Scientist: The surface in question is a patch on an IMPACT family protein from Lancefieldella parvula. Strands, a helix and loops all contribute, and greasy residues sit among several glutamates. The binder covering it is a nanobody, and both chains are numbered sequentially as shown.

Target: MPDTSYKTIKLDFVAEGLFEDRKSRFIAQLCHVEAETEAQEFLARVKAKHYNARHNVPAWILEDGTERASDDGEPSRTAGMPVLEVLRGAGLKNVCCVVTRYFGGTLLGPGGLVRAYTTAAQEALATAEEASAVQEMLQVVRVELSAPYNLYEQIQRLVSDVGGKIV

Starting nanobody: EVQLVESGGGVVQPGGSLRLSCAASGSIFLIYILAWYRQAPGKQRELVALILLFGNTYSADSVKGRFTISRVNAKDTVYLQMNSLRPEDTALYYCYMKTYIGGRRVDYWGQGTLVTVSS

The two are predicted to dock like this:
């Protein structure tokens, strides 16, 4: 219960990041999602757009705590987890990042892959930050109460003291 | 060596329009961010608009609906169409490009083109 805030990406923005090394190209696309079905739909759209790419590596984090990552044919833990760690480290929730790799004919090795997927995801986040597309959200609990009128100012003060909002 | 050349700045009345352009000299293969920044007297430089490799765009709230960024990929050229100009849009406008060359990030900045909006 200590953390009451998280960051996300604006609904109508898809952030892009690019990393290129030894002719391999890593293209990250980062967007807002609110459910696994939305993340899977986004992944499907990216795969359709990049149907000739060897890998389309997804990671997502939802506000309910769900996390997913897949290496999509890369060596174990060299792709999906690096992308997920970028999302975690930024405090992001309700986001999906898909990193598409076009193979350039040159092998990068496991350390090179980790760095490339990490960097591509970081560049997408940096683009979102530059565009002011990163929003801060509060995790809130809706409380409904009835109170005597003479307590209204005390309730307002209490709500403000804990960072709440009266609607 | 890559140089960015801006053009299209000038003096215009409030409500008027200008179109800024920026072209790269030299060979650039993979430009994935093209943007316009501006700096007004006494203010910090701010992002005005950007366009990404796949055509996704962002515009600052202060110019949203009035300014439109576009690119012509075959020419490595970016445009900023500025409509309904206001005095607060007066600034030096900078072209910016980001690319990767040989696995290293490379940023290019133009020299700036002045836009003055005055009644």

What holds the two together at the start?

Colleague: Structures and binding verdicts alike come from prediction here; nobody has measured them. In the model, the binder's CDR1 residues L30 and Y32 lie on the target's L18, and Y32 also hydrogen-bonds to the target's E123. In CDR2, L52, L53, F54 and N56 gather around the target's E16, while Y58 reaches A131. In CDR3, Y100 covers L18 and F19, and R105 forms a salt bridge with E123.

Scientist: Trial 1 makes three changes to that parent sequence: L30→D and Y32→E in CDR1, and L53→N in CDR2. What happens?

Colleague: The result is inferior by the score, so the parent sequence stays. L30 packed on the target's L18 and R25, Y32 on L18 with its bond to E123, and L53 used its backbone to hold E16. The changed complex has no reliable modelled placement, so its new contacts can't be read. One likely factor is E32, which would put a negative charge near the target's E123.

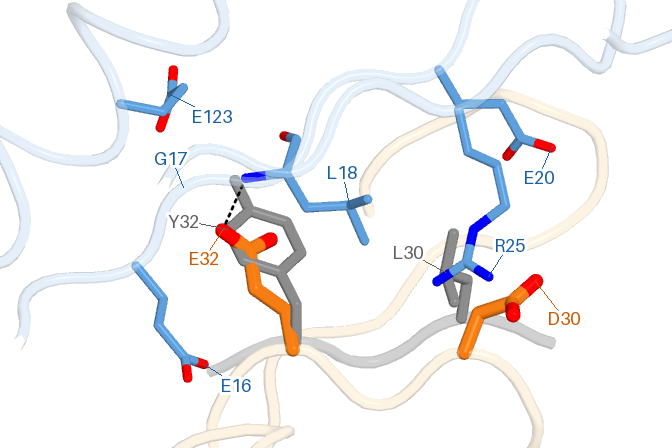
L30→D and Y32→E near target residues E16, G17, L18, E20, R25 and E123, with old side chains gray, new ones orange and the target's residues blue. Throughout, dashed lines are the polar contacts of just the one model drawn; only those that persist from model to model count as bonds in the text.

Scientist: Trial 2 pairs Y32→F in CDR1 with L50→R in CDR2. Does removing just the hydroxyl at 32 matter?

Colleague: The pair is predicted to bind more weakly, and the parent sequence is kept. Phenylalanine keeps the ring but cannot make Y32's hydrogen bond to the target's E123, which may be part of the cost. L50 only grazed the target's E130 and A131. With no dependable model of the variant, the share due to R50 is unknown.

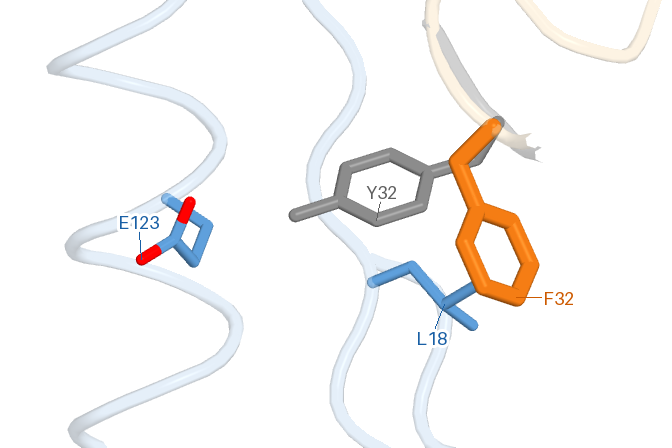
Y32→F, laid onto the earlier design's pose, with target residues L18 and E123.

Scientist: Trial 3 stays in CDR3, with G103→K and R105→Y. How does it fare?

Colleague: It comes out behind in the prediction, leaving the parent sequence in place. G103 had only slight contact with the target's E20, whereas R105 held E123 through a salt bridge. Tyrosine carries no positive charge to replace that, a plausible reason for the loss, though K103 changed too and the new arrangement isn't modelled with confidence.

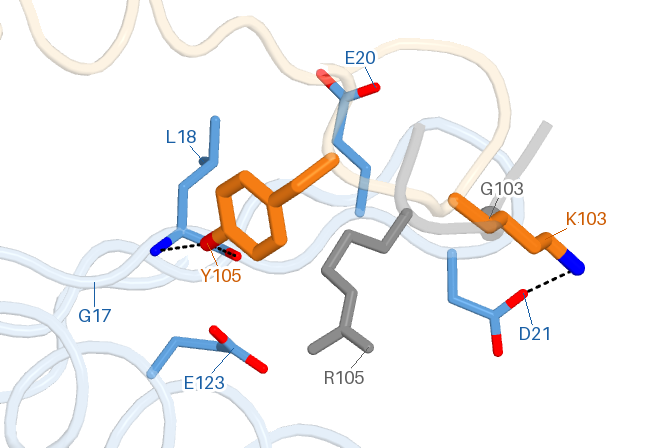
R105→Y and G103→K with target residues G17, L18, E20, D21 and E123.

Scientist: Trial 4 also works in CDR3: K98→T and Y100→M. K98 has no steady contact, but Y100 does. Is the tyrosine needed?

Colleague: The prediction is essentially level, and the parent sequence doesn't change. Y100 packed on the target's L18 and F19 and hydrogen-bonded to the backbone of L18. M100 loses that bond and F19, but still packs on L18 and adds E123. Methionine is greasy too, which may be why the swap costs so little. T98 makes no steady contact either.

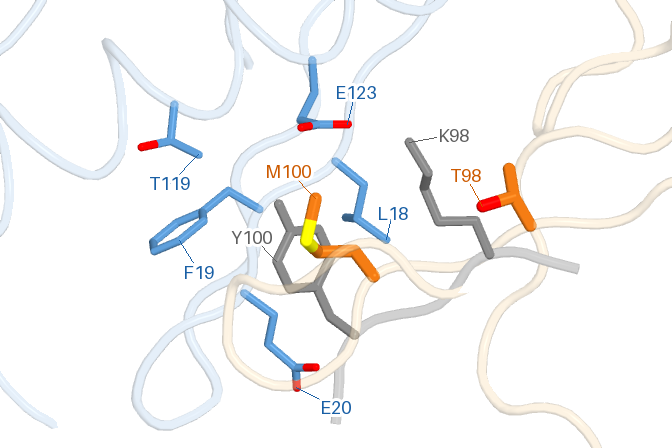
Y100→M and K98→T with target residues L18, F19, E20, T119 and E123.

Scientist: Trial 5 combines Y32→I, N56→W and K98→R, so CDR1, CDR2 and CDR3 each change. What is the verdict?

Colleague: A large predicted loss; the parent sequence holds. Y32 had its contacts with the target's L18 and E123, and N56 a hydrogen bond to E16. Isoleucine cannot hydrogen-bond through its side chain, and tryptophan is far bulkier than asparagine, so either could hurt. The changes came together and the variant's placement is uncertain, so neither can be singled out, nor can R98 be judged.

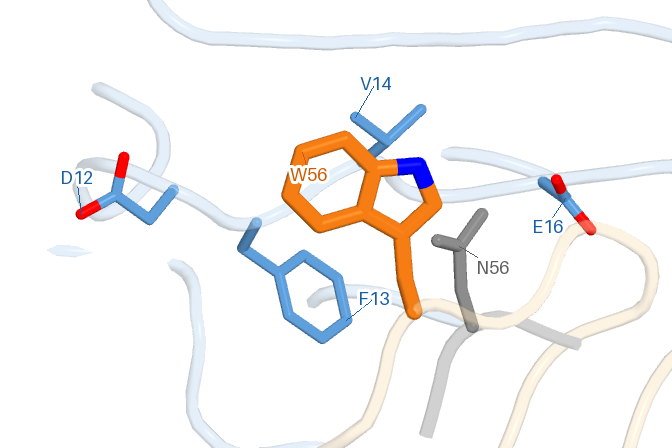
N56→W with target residues D12, F13, V14 and E16.

Scientist: Trial 6 tests Y58→D in CDR2 with Y100→F in CDR3. Which way does it go?

Colleague: The modelled interaction gets weaker, so the parent sequence remains. Y58 packed on the target's A131 and hydrogen-bonded to its backbone; Y100 bonded to the backbone of L18. Phenylalanine loses that second bond, but so did M100 in trial 4, at no clear cost. That points, tentatively, to D58, a small charged group replacing a large ring. No trustworthy contacts are available to confirm it.

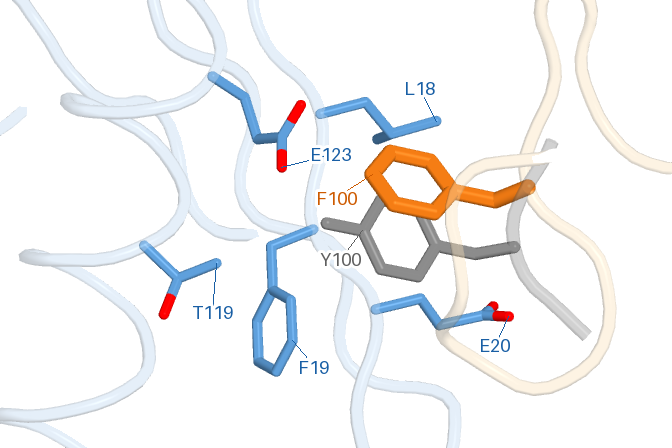
Y100→F with target residues L18, F19, E20, T119 and E123.

Scientist: Trial 7 pairs Y32→V with Y100→H, two tyrosines at once. Does the interface survive?

Colleague: It does: the prediction barely moves, and the parent sequence stays. V32 only grazes the target's L18 and gives up the bond to E123. H100 keeps the hydrogen bond to the L18 backbone but not the packing on L18 and F19. Histidine's polar ring may preserve the more useful part of Y100's role, yet the contacts don't really explain why so much can be lost without penalty.

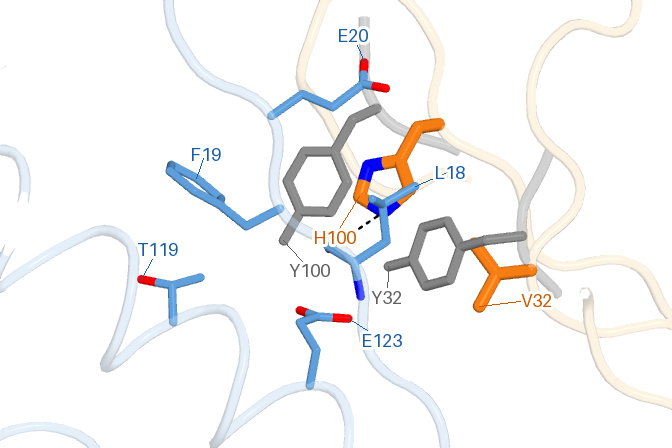
Y100→H and Y32→V with target residues L18, F19, E20, T119 and E123.

Scientist: Trial 8 returns to L30→D, now with F54→Y in CDR2. Is aspartate any better placed here?

Colleague: The variant is on a par with the parent sequence, which is retained. L30's packing on the target's L18 and R25 gives way to a salt bridge between D30 and R25. Y54 still packs on E16, I27, K49 and H50, though the backbone bond to E16 is gone, and the binder's Y32 now also touches G17. Opposite charges at 30 probably offset the lost greasy contact.

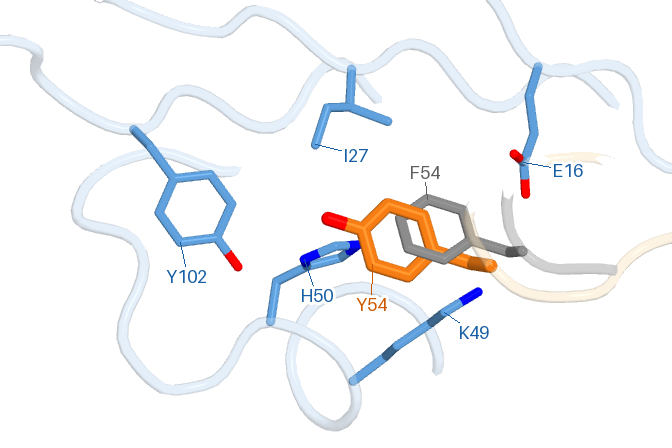
F54→Y with target residues E16, I27, K49, H50 and Y102.

Scientist: Trial 9 makes two neighbouring CDR2 leucines polar: L52→T and L53→D. What follows?

Colleague: A predicted loss, and no new parent sequence. L52 packed on the target's A15, E16 and T127, and L53's backbone bonded to E16. Aspartate beside that glutamate would place like charges together, a reasonable suspect. Without a confident model, the effect of T52 can't be separated out.

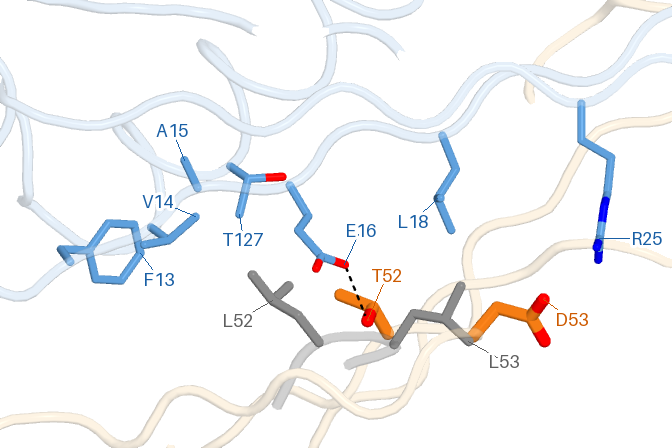
L52→T and L53→D with target residues F13, V14, A15, E16, L18, R25 and T127.

Scientist: Trial 10 has F54→R and N56→D in CDR2, plus G103→P in CDR3. How does that trio do?

Colleague: It is predicted to bind more weakly, so the parent sequence carries on. F54 covered the target's E16, I27, K49 and H50, N56 bonded to E16, and G103 lightly touched E20. D56 would bring a negative charge towards E16, which may contribute. The blame can't be divided, since the variant has no secure placement.

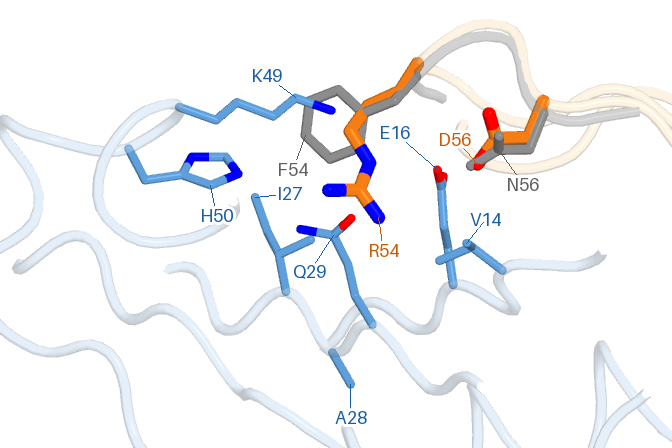
F54→R and N56→D, laid onto the earlier design's pose, with target residues V14, E16, I27, A28, Q29, K49 and H50.

Scientist: Trial 11 changes L30→N in CDR1, Y58→R in CDR2 and V106→L in CDR3. The target has a lysine, K10, near position 58. Does arginine suffer for it?

Colleague: The variant is far superior by the score and becomes the new parent sequence. R58 does sit near K10's like charge, but it packs on the target's F13, A131 and A133 and hydrogen-bonds to the backbone of A131 and S132, where Y58 reached only A131. N30 swaps packing on L18 and R25 for a hydrogen bond to E20. The binder's L50 and L52 now pack on F13 as well. Arginine's length and several hydrogen-bonding groups may explain much of this, though three changes arrived together. L106, like V106, makes no steady contact.

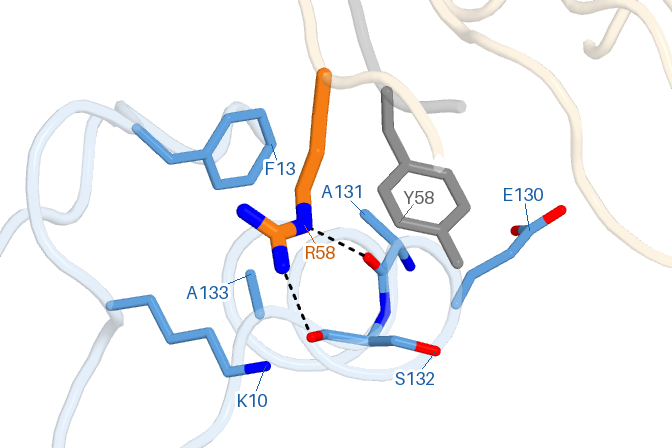
Y58→R with target residues K10, F13, E130, A131, S132 and A133.

Scientist: Trial 12 builds on that, with L50→I and L52→F in CDR2. Both stay greasy. Is that enough?

Colleague: No, the pair comes out behind in the prediction, and the trial 11 design remains the parent sequence. L50 packed on the target's F13 and A131; I50 just brushes A131. F52 keeps F13, E16 and T127 but loses A15, and the binder's F54 lets go of Q29. Side-chain shape seems to matter here as well as greasiness.

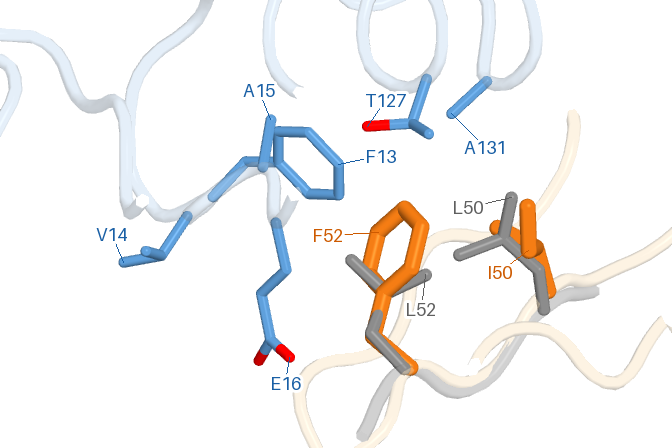
L52→F and L50→I with target residues F13, V14, A15, E16, T127 and A131.

Scientist: Trial 13 reverses position 58, R58→Y, and adds Y100→L in CDR3. What does that do?

Colleague: The modelled interaction gets much weaker, and the parent sequence is unchanged. R58 had its packing and backbone bonds around the target's A131, and Y100 packed on L18, F19 and E20. Tyrosine cannot supply arginine's charge or its several hydrogen bonds, which fits the trial 11 result. Still, L100 changed too, and the variant isn't confidently placed.

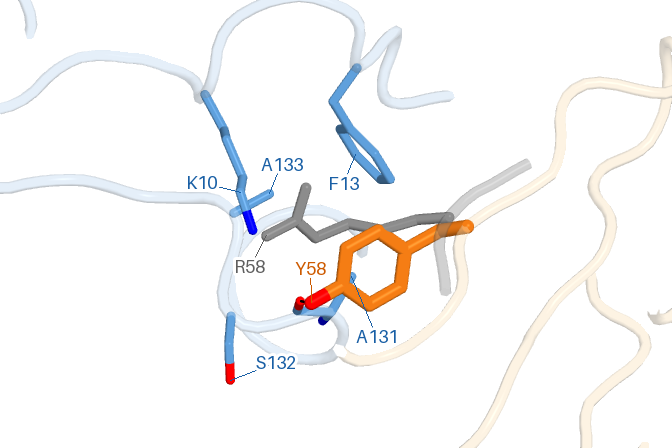
R58→Y with target residues K10, F13, A131, S132 and A133.

Scientist: Trial 14 makes two CDR3 changes, K98→R and I101→Q. Lysine and arginine are both positive, so is there any difference?

Colleague: A large predicted gain, and this design is the new parent sequence. K98 hardly met the target's E130, while R98 forms salt bridges with both E123 and E130. In exchange, the binder's Y37 drops its bond to E130 and R105 its salt bridge with E123. Arginine's charge paired with two glutamates is a likely contributor. I101 had no steady contact, and Q101 only skims E20, so its part is unclear.

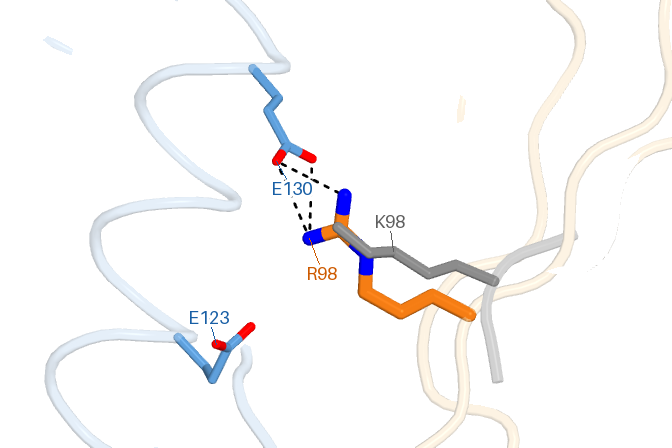
K98→R with target residues E123 and E130.

Scientist: Trial 15 applies L52→T in CDR2 and Y100→S in CDR3, both to smaller, polar side chains. How does it compare?

Colleague: It is predicted to bind more tightly, a plain gain, and it replaces the parent sequence. T52 gives up the target's A15 and T127 but keeps F13 and E16, adding a hydrogen bond to E16. S100 drops T119 and E123, still packs on L18 and F19, and bonds to the backbone of E20. Elsewhere in the binder, N30 packs on E20, Y37 regains its bond to E130, and N56 meets F13. New polar contacts may outweigh the lost bulk, but the two changes aren't separated.

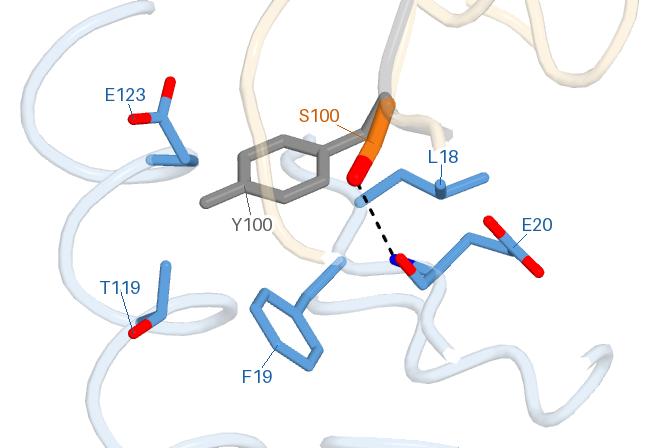
Y100→S with target residues L18, F19, E20, T119 and E123.

Scientist: So where does the series end up?

Colleague: With the trial 15 design as the overall best, far ahead of the start in the prediction. It differs by L30→N, L52→T, Y58→R, K98→R, Y100→S, I101→Q and V106→L.

Final nanobody: EVQLVESGGGVVQPGGSLRLSCAASGSIFNIYILAWYRQAPGKQRELVALITLFGNTRSADSVKGRFTISRVNAKDTVYLQMNSLRPEDTALYYCYMRTSQGGRRLDYWGQGTLVTVSS

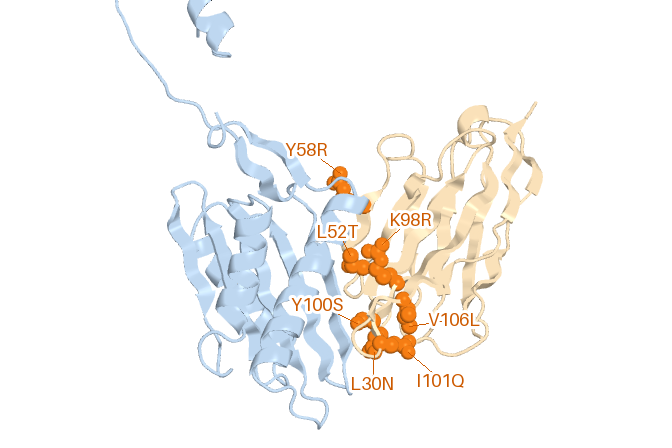
The whole final complex, target pale blue and binder pale orange, with the side chains that differ from the start as orange spheres.

Scientist: What, then, does this target want from a binder?

Colleague: The predictions favor arginine at 58, for the target's F13 and the backbone around A131, and at 98, for its helix glutamates. R105 adds a salt bridge to E123. Each of these rests on combined changes. Around E16, they favor an aromatic at 54, N56, and L53 holding on through its backbone. Position 52 accepts threonine in the final setting, and L50 looks better than isoleucine there.

Position 100 is forgiving: methionine and histidine hold level, and serine sits in the best design. At 30, asparagine appears in the best design, and aspartate can pair with R25. Y32 is a sound default, though valine was tolerated once. What to avoid, with less certainty, is acid facing the target's glutamates, as at 32, 53 or 56, and replacements for G103, whose backbone bonds to E20 in the final model. Every such change lost, but always in company.